# A nanobody against an acidic helix of a NifU family protein

Carboxylates are costly to bury: a binder that displaces their water must supply hydrogen bonds or opposite charges in return. This site, on a NifU family protein from Thermoprotei, sets the helical aspartates D52, D53 and D57 among the largely nonpolar V56, L59 and Y60, with the T48–G50 loop and the strand residues L71 and Y74 nearby. A binder has to accommodate both kinds of surface within a small area.

Target sequence: MKNLRILAEEVAKIYNEKRAPEANLEIINVDETSSSVIVRITGSFCRTCGVDDWIVDYLYELKEKGIDAKLEDYYIDYEKEEAIAKFVVLGTKEND

Starting design, a 117-residue nanobody (VHH): QVQLQESGGGLVQPGGSLRLSCAASGFALSDYNMRWYRQAPGEEREFVAFIARGFDVTNYADSVKGRFTISRDNGKNTLYLQMNSLKPEDTAVYFCVASKHGKVLSWGQGTQVTVSS

All structures and binding effects described here come from a structure prediction model, and none was measured in a laboratory. Residues are numbered sequentially along each chain, without an antibody numbering scheme. Every swap is made in the binder and judged against the baseline, the best design up to that round.

## CDR2 and CDR3 along the helix

Round 1 combines A52→I with S99→P and comes out far behind the starting design in the prediction. In the baseline, binder A52 in CDR2 rests against target V56, and S99 in CDR3 hydrogen-bonds to target D53. Isoleucine needs more room and proline has no donor group, but the variant cannot be placed reliably on the target, and either swap could be responsible.

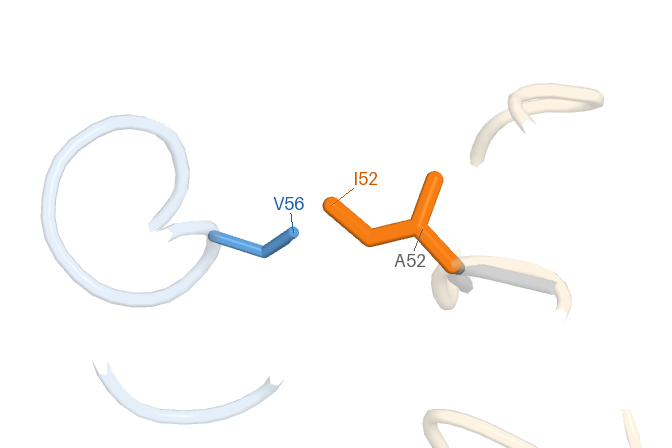
A52→I beside target V56, with the variant laid onto the earlier design's pose and the old side chain in gray, the new one in orange and target residues in blue. Dashes in these pictures mark polar contacts in a single prediction; the text counts only contacts that most of the models share.

In round 2, S99→F alone gives a far poorer predicted binder. A large ring replaces the hydroxyl that bonds to target D53, and no dependable binding mode emerges. The likely cost is a carboxylate deprived of a partner, perhaps with crowding as well.

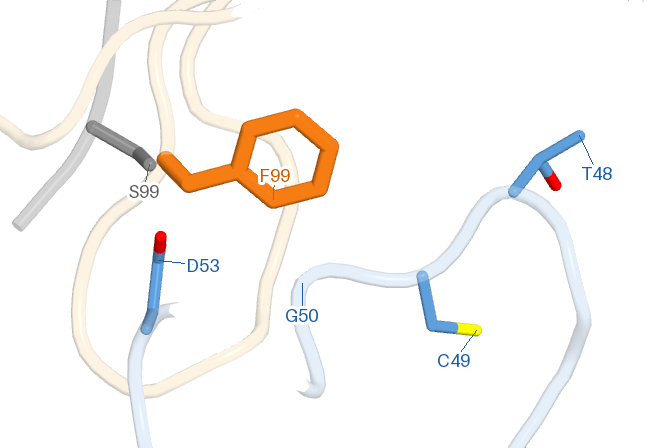
S99→F with target T48, C49, G50 and D53.

Round 3, with F55→Y and H101→N, scores far below the baseline. Binder F55 in CDR2 lies across target V56, L59, Y60 and K63, while H101 in CDR3 hydrogen-bonds to target D57. Tyrosine brings a hydroxyl to a mostly nonpolar patch and asparagine has less reach than histidine, but with the pose uncertain, neither explanation can be confirmed.

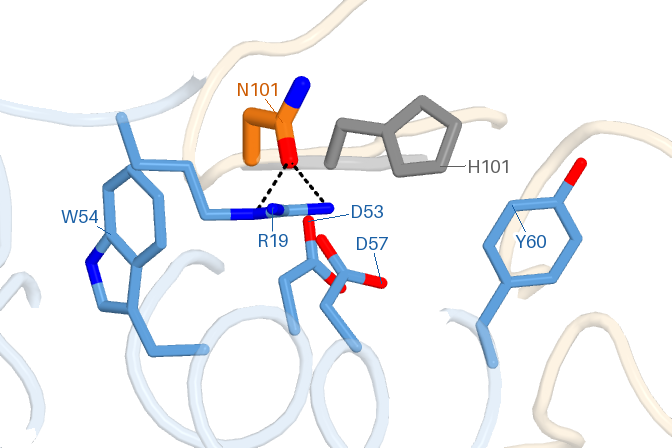
H101→N with target R19, D53, W54, D57 and Y60.

Round 4 pairs N59→Y with S99→T, and the prediction puts it far behind. The amide of binder N59 in CDR2 hydrogen-bonds to target D52 and Y74 in the baseline, and also leans on the Y74 ring. Threonine keeps a hydroxyl at position 99 but adds a branch. The model settles on no clear complex, and the two effects cannot be separated.

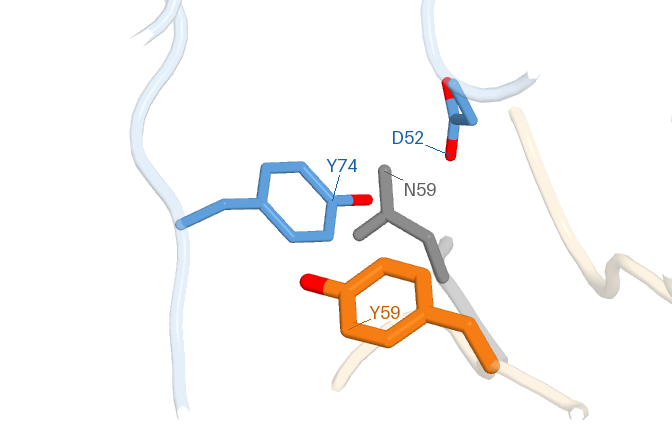
N59→Y with target D52 and Y74.

R53→Q, H101→R and G102→V together make round 5 a far poorer predicted binder. The baseline sets binder R53 against target Y60, H101 against target D57, and the backbone of G102 within bonding distance of target D53. Arginine could in principle pair with an aspartate, while valine would restrict a backbone that glycine leaves free. The variant's placement is too uncertain to show what any of the three does.

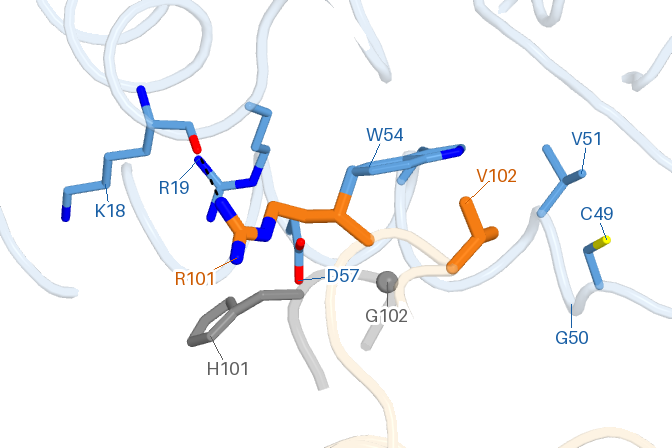
H101→R and G102→V with target residues including R19, C49, W54 and D57.

## The polar contacts at target D52, D53 and D57

In round 6, N33→G scores far below the baseline. Binder N33 in CDR1 both covers target D53 and hydrogen-bonds to it. Glycine can do neither through a side chain and also loosens the backbone. A well-defined pose disappears with this single swap, suggesting that the asparagine helps anchor the interface.

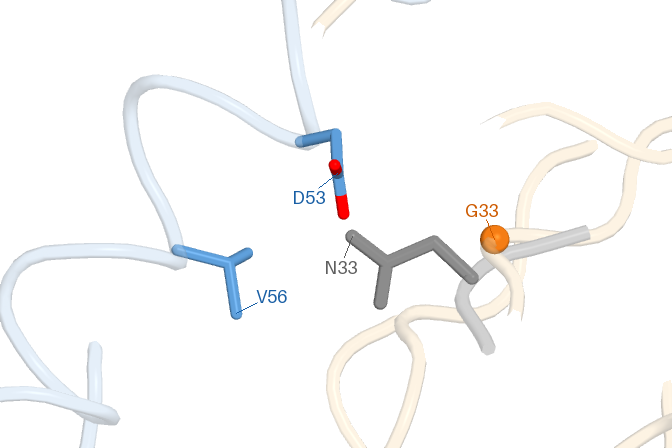
N33→G with target D53 and V56.

Round 7 makes N59→Y on its own and comes out far behind in the prediction, again without a trustworthy pose. This swap could therefore account for round 4 without any contribution from threonine. A rigid ring probably cannot reproduce the amide's bonds to target D52 and Y74.

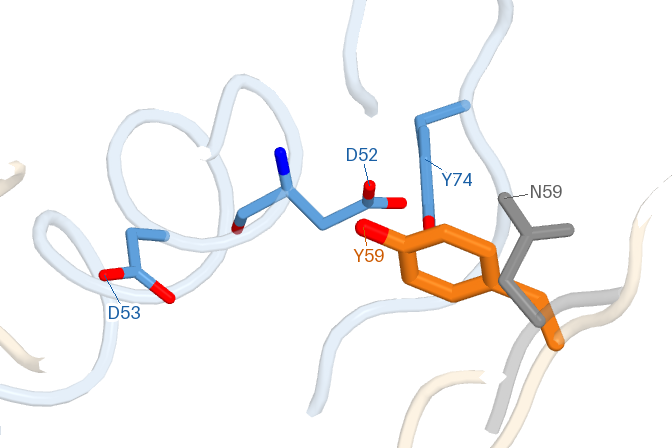
N59→Y with target D52, D53 and Y74, the variant laid onto the earlier design's pose.

With S99→V and G102→E, round 8 is a far poorer predicted binder. Both binder positions bond to target D53 in the baseline. Valine removes the hydroxyl, and glutamate brings negative charge toward an already acidic surface. Either is a plausible cause, though the model offers no firm arrangement in which to check.

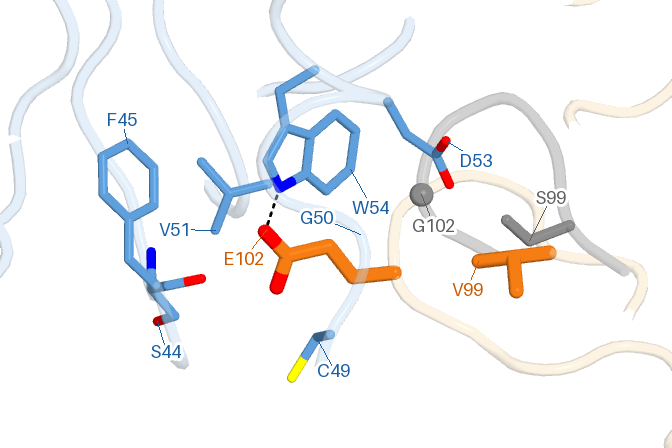
S99→V and G102→E with target residues including C49, G50, D53 and W54.

Round 9 introduces K100→H and G102→I, and scores far below the baseline. Binder K100 only grazes target D53, whereas G102 bonds to it through the backbone. The variant is not convincingly docked. Every replacement of G102 has shared this fate, consistent with a loop that needs glycine, but each came with other swaps.

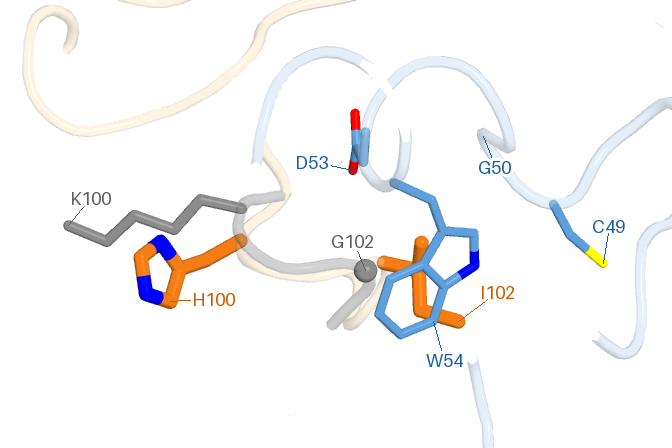
K100→H and G102→I with target C49, G50, D53 and W54.

In round 10, N33→R with H101→Q falls far behind in the prediction. These swaps alter the binder's partners for target D53 and D57, respectively, and leave the pose unresolved. Both new side chains can donate hydrogen bonds, so donors alone appear insufficient. Their length and direction probably matter too.

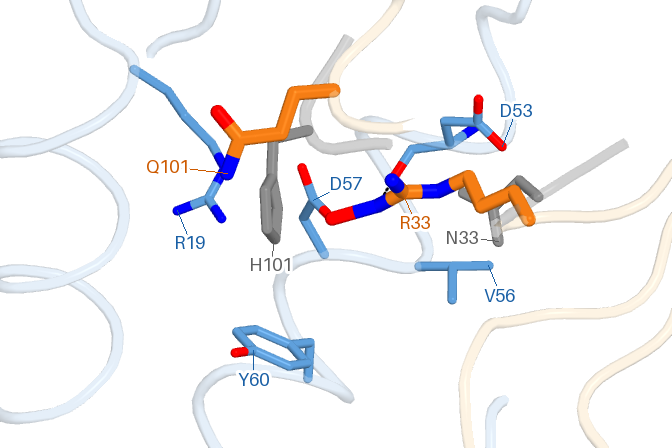
N33→R and H101→Q with target R19, D53, V56, D57 and Y60.

## The V56 patch and the G50 loop

Round 11 brings together F50→Y, F55→L and N59→V and is a poorer predicted binder, by a smaller margin than the preceding variants. In the baseline, binder F50 in CDR2 sits on target D52 and V56, F55 covers the patch around target V56, and N59 bonds to target D52 and Y74. Leucine offers less surface and valine gives up the polar amide, but no secure pose is available to apportion the loss.

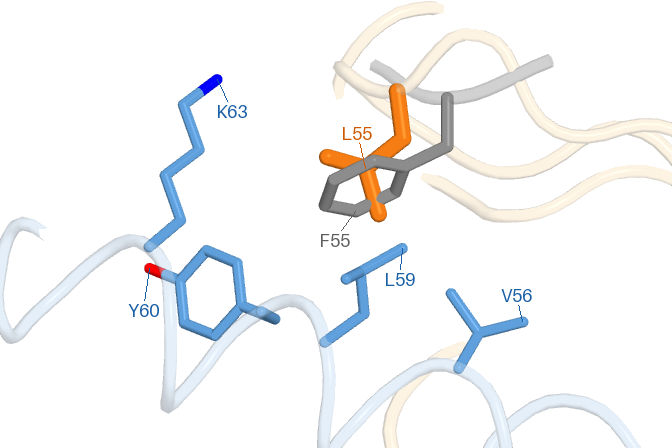
F55→L with target V56, L59, Y60 and K63.

The round 12 swaps, N33→A and F55→I, score far below the baseline. Alanine cannot keep the hydrogen bond to target D53, and isoleucine puts a branched chain where a flat ring meets the helix. The complex is again ill-defined. Losing the amide may be enough, given round 6, although this pair does not isolate it.

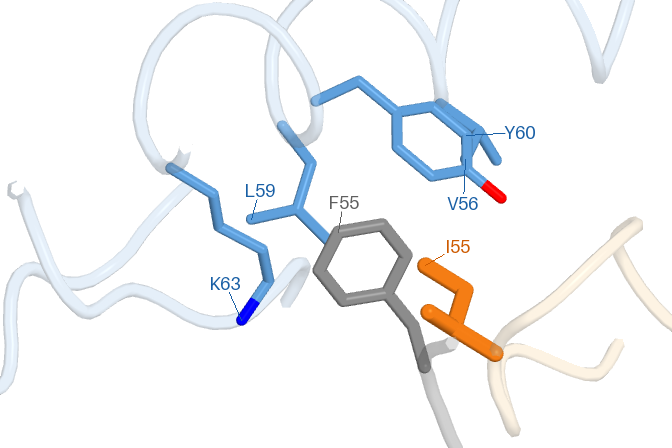
F55→I with target V56, L59, Y60 and K63.

Round 13 makes the single swap R35→F and comes out far ahead in the prediction. Binder R35 in CDR1 touches target G50 and forms a salt bridge with target D53. Phenylalanine gives up that bridge, keeps the contact with G50 and extends to target D52, while binder framework residue W107 now meets target T48.

Glycine exposes a flat stretch of backbone that suits an aromatic ring. Because target D53 has other hydrogen-bond partners, the salt bridge may be worth less than this packing, especially after the cost of desolvating arginine. The variant becomes the baseline.

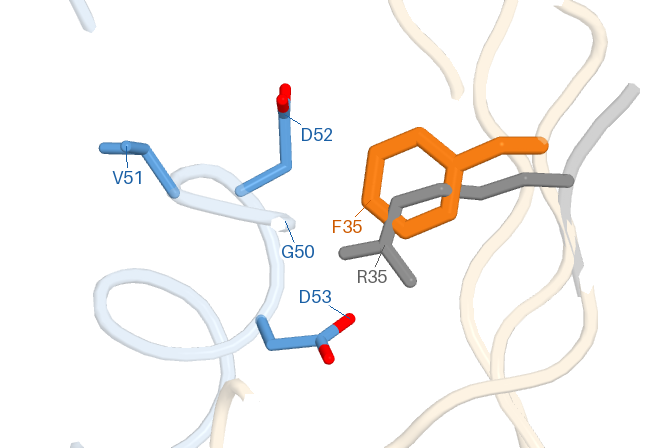
R35→F with target G50, V51, D52 and D53.

## The helix face from target D52 to Y60

Round 14 combines F50→Y, G54→D and N59→R to give a better predicted binder. Binder Y50 stays on target D52 and V56 and adds a hydrogen bond to target D53. Position 54 in CDR2, which has no consistent contact as glycine, now lies against target Y60 and hydrogen-bonds to it. Binder R59 trades the asparagine's hydrogen bonds for a salt bridge with target D52 while still resting on target Y74. Unlike tyrosine or valine, arginine offers flexibility and a complementary charge.

The surroundings shift too. Binder Y37 moves from target T48 to C49, binder V104 also reaches C49, and binder V57 meets target Y74. Binder A52 leaves target V56, and F55 leaves target K63. No single swap can take the credit, and all three are carried forward.

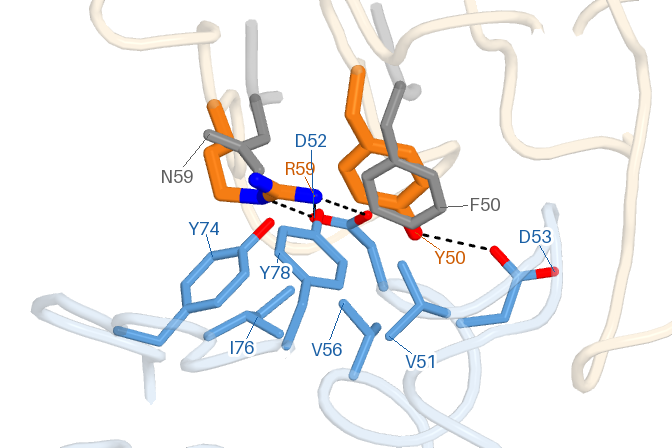
F50→Y and N59→R with target residues including D52, D53, V56 and Y74.

In round 15, F55→L scores below the new baseline. Leucine still touches target L59 and Y60 but no longer reaches target V56. Hydrophobicity alone thus seems inadequate, and the breadth of the ring probably lets it span the patch. The baseline keeps phenylalanine.

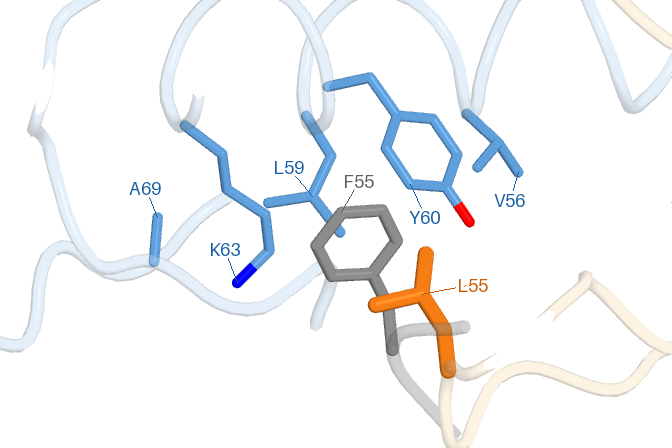
F55→L with target V56, L59, Y60, K63 and A69.

S99→L, in round 16, comes out far behind in the prediction. Leucine finds nonpolar contacts with target C49 and G50 but forfeits the serine's bond to target D53. That aspartate also loses its bonds to binder Y50 and the backbone of binder K100. Binder V57 slips off target Y74, although R59 gains a hydrogen bond there. Extra bulk appears to disrupt the network around D53, a reading that fits all the larger residues tried at position 99. Serine stays.

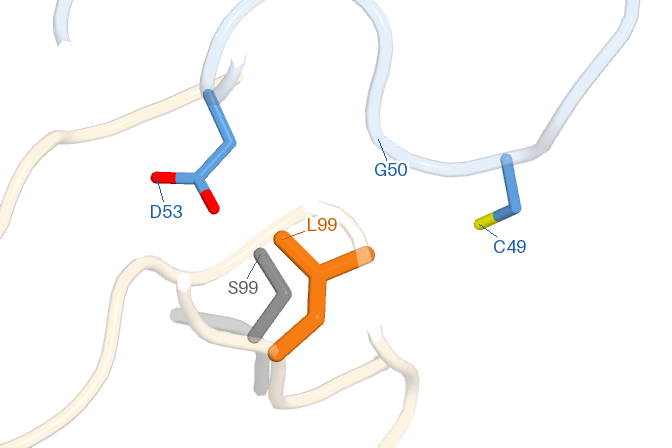
S99→L with target C49, G50 and D53.

Round 17, with L29→F and R53→S, scores above the baseline. Binder R53 by now only brushes target Y60, whereas serine hydrogen-bonds to it. Binder K100 also settles against Y60 and bonds to it, perhaps using space the arginine vacates. Position 29 in CDR1 makes no lasting target contact as either residue, so any effect there is presumably indirect. The contacts point to the serine, but the swaps are not tested separately, and both are kept.

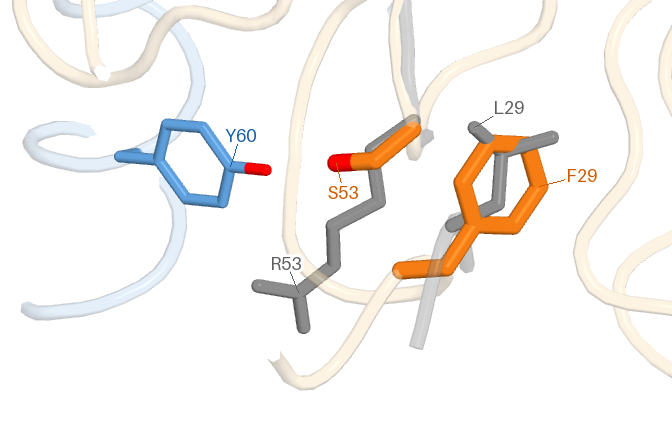
R53→S and L29→F with target Y60.

## The assembled interface

The round 17 design is the best overall. It carries L29→F, R35→F, F50→Y, R53→S, G54→D and N59→R, is a far better predicted binder than the start, and has a confidently modelled interface.

Final sequence: QVQLQESGGGLVQPGGSLRLSCAASGFAFSDYNMFWYRQAPGEEREFVAYIASDFDVTRYADSVKGRFTISRDNGKNTLYLQMNSLKPEDTAVYFCVASKHGKVLSWGQGTQVTVSS

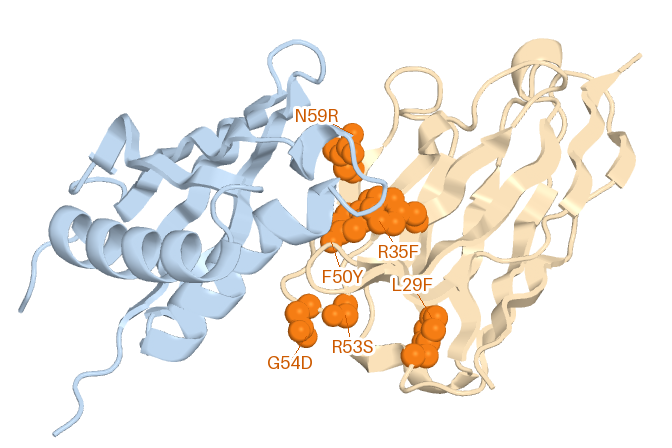
The whole final complex, with the target in pale blue, the binder in pale orange and the side chains that differ from the start as orange spheres.

The predictions favor surrounding target D53 with well-placed neutral hydrogen-bond donors: binder N33, Y50, S99 and the backbone of residues 100–102. Binder H101 serves target D57, and R59 suits the spot between target D52 and Y74. Phenylalanine is preferred at binder position 35, over target G50, and at 55, across target V56, L59 and Y60. Polar groups at binder positions 53, 54 and 100 engage target Y60. At the edges, binder V57 covers target V56, L71 and Y74, while Y37, V104 and W107 gather around target C49.

Single swaps argue against bulky hydrophobes at binder position 99, glycine at 33, tyrosine at 59 and leucine at 55. Replacing H101 or G102 also looks unfavorable, though that evidence comes only from combinations. Even on this acidic surface, the predictions favor fit over charge alone: arginine belongs to an improved design at position 59, while an aromatic ring does far better than arginine at 35.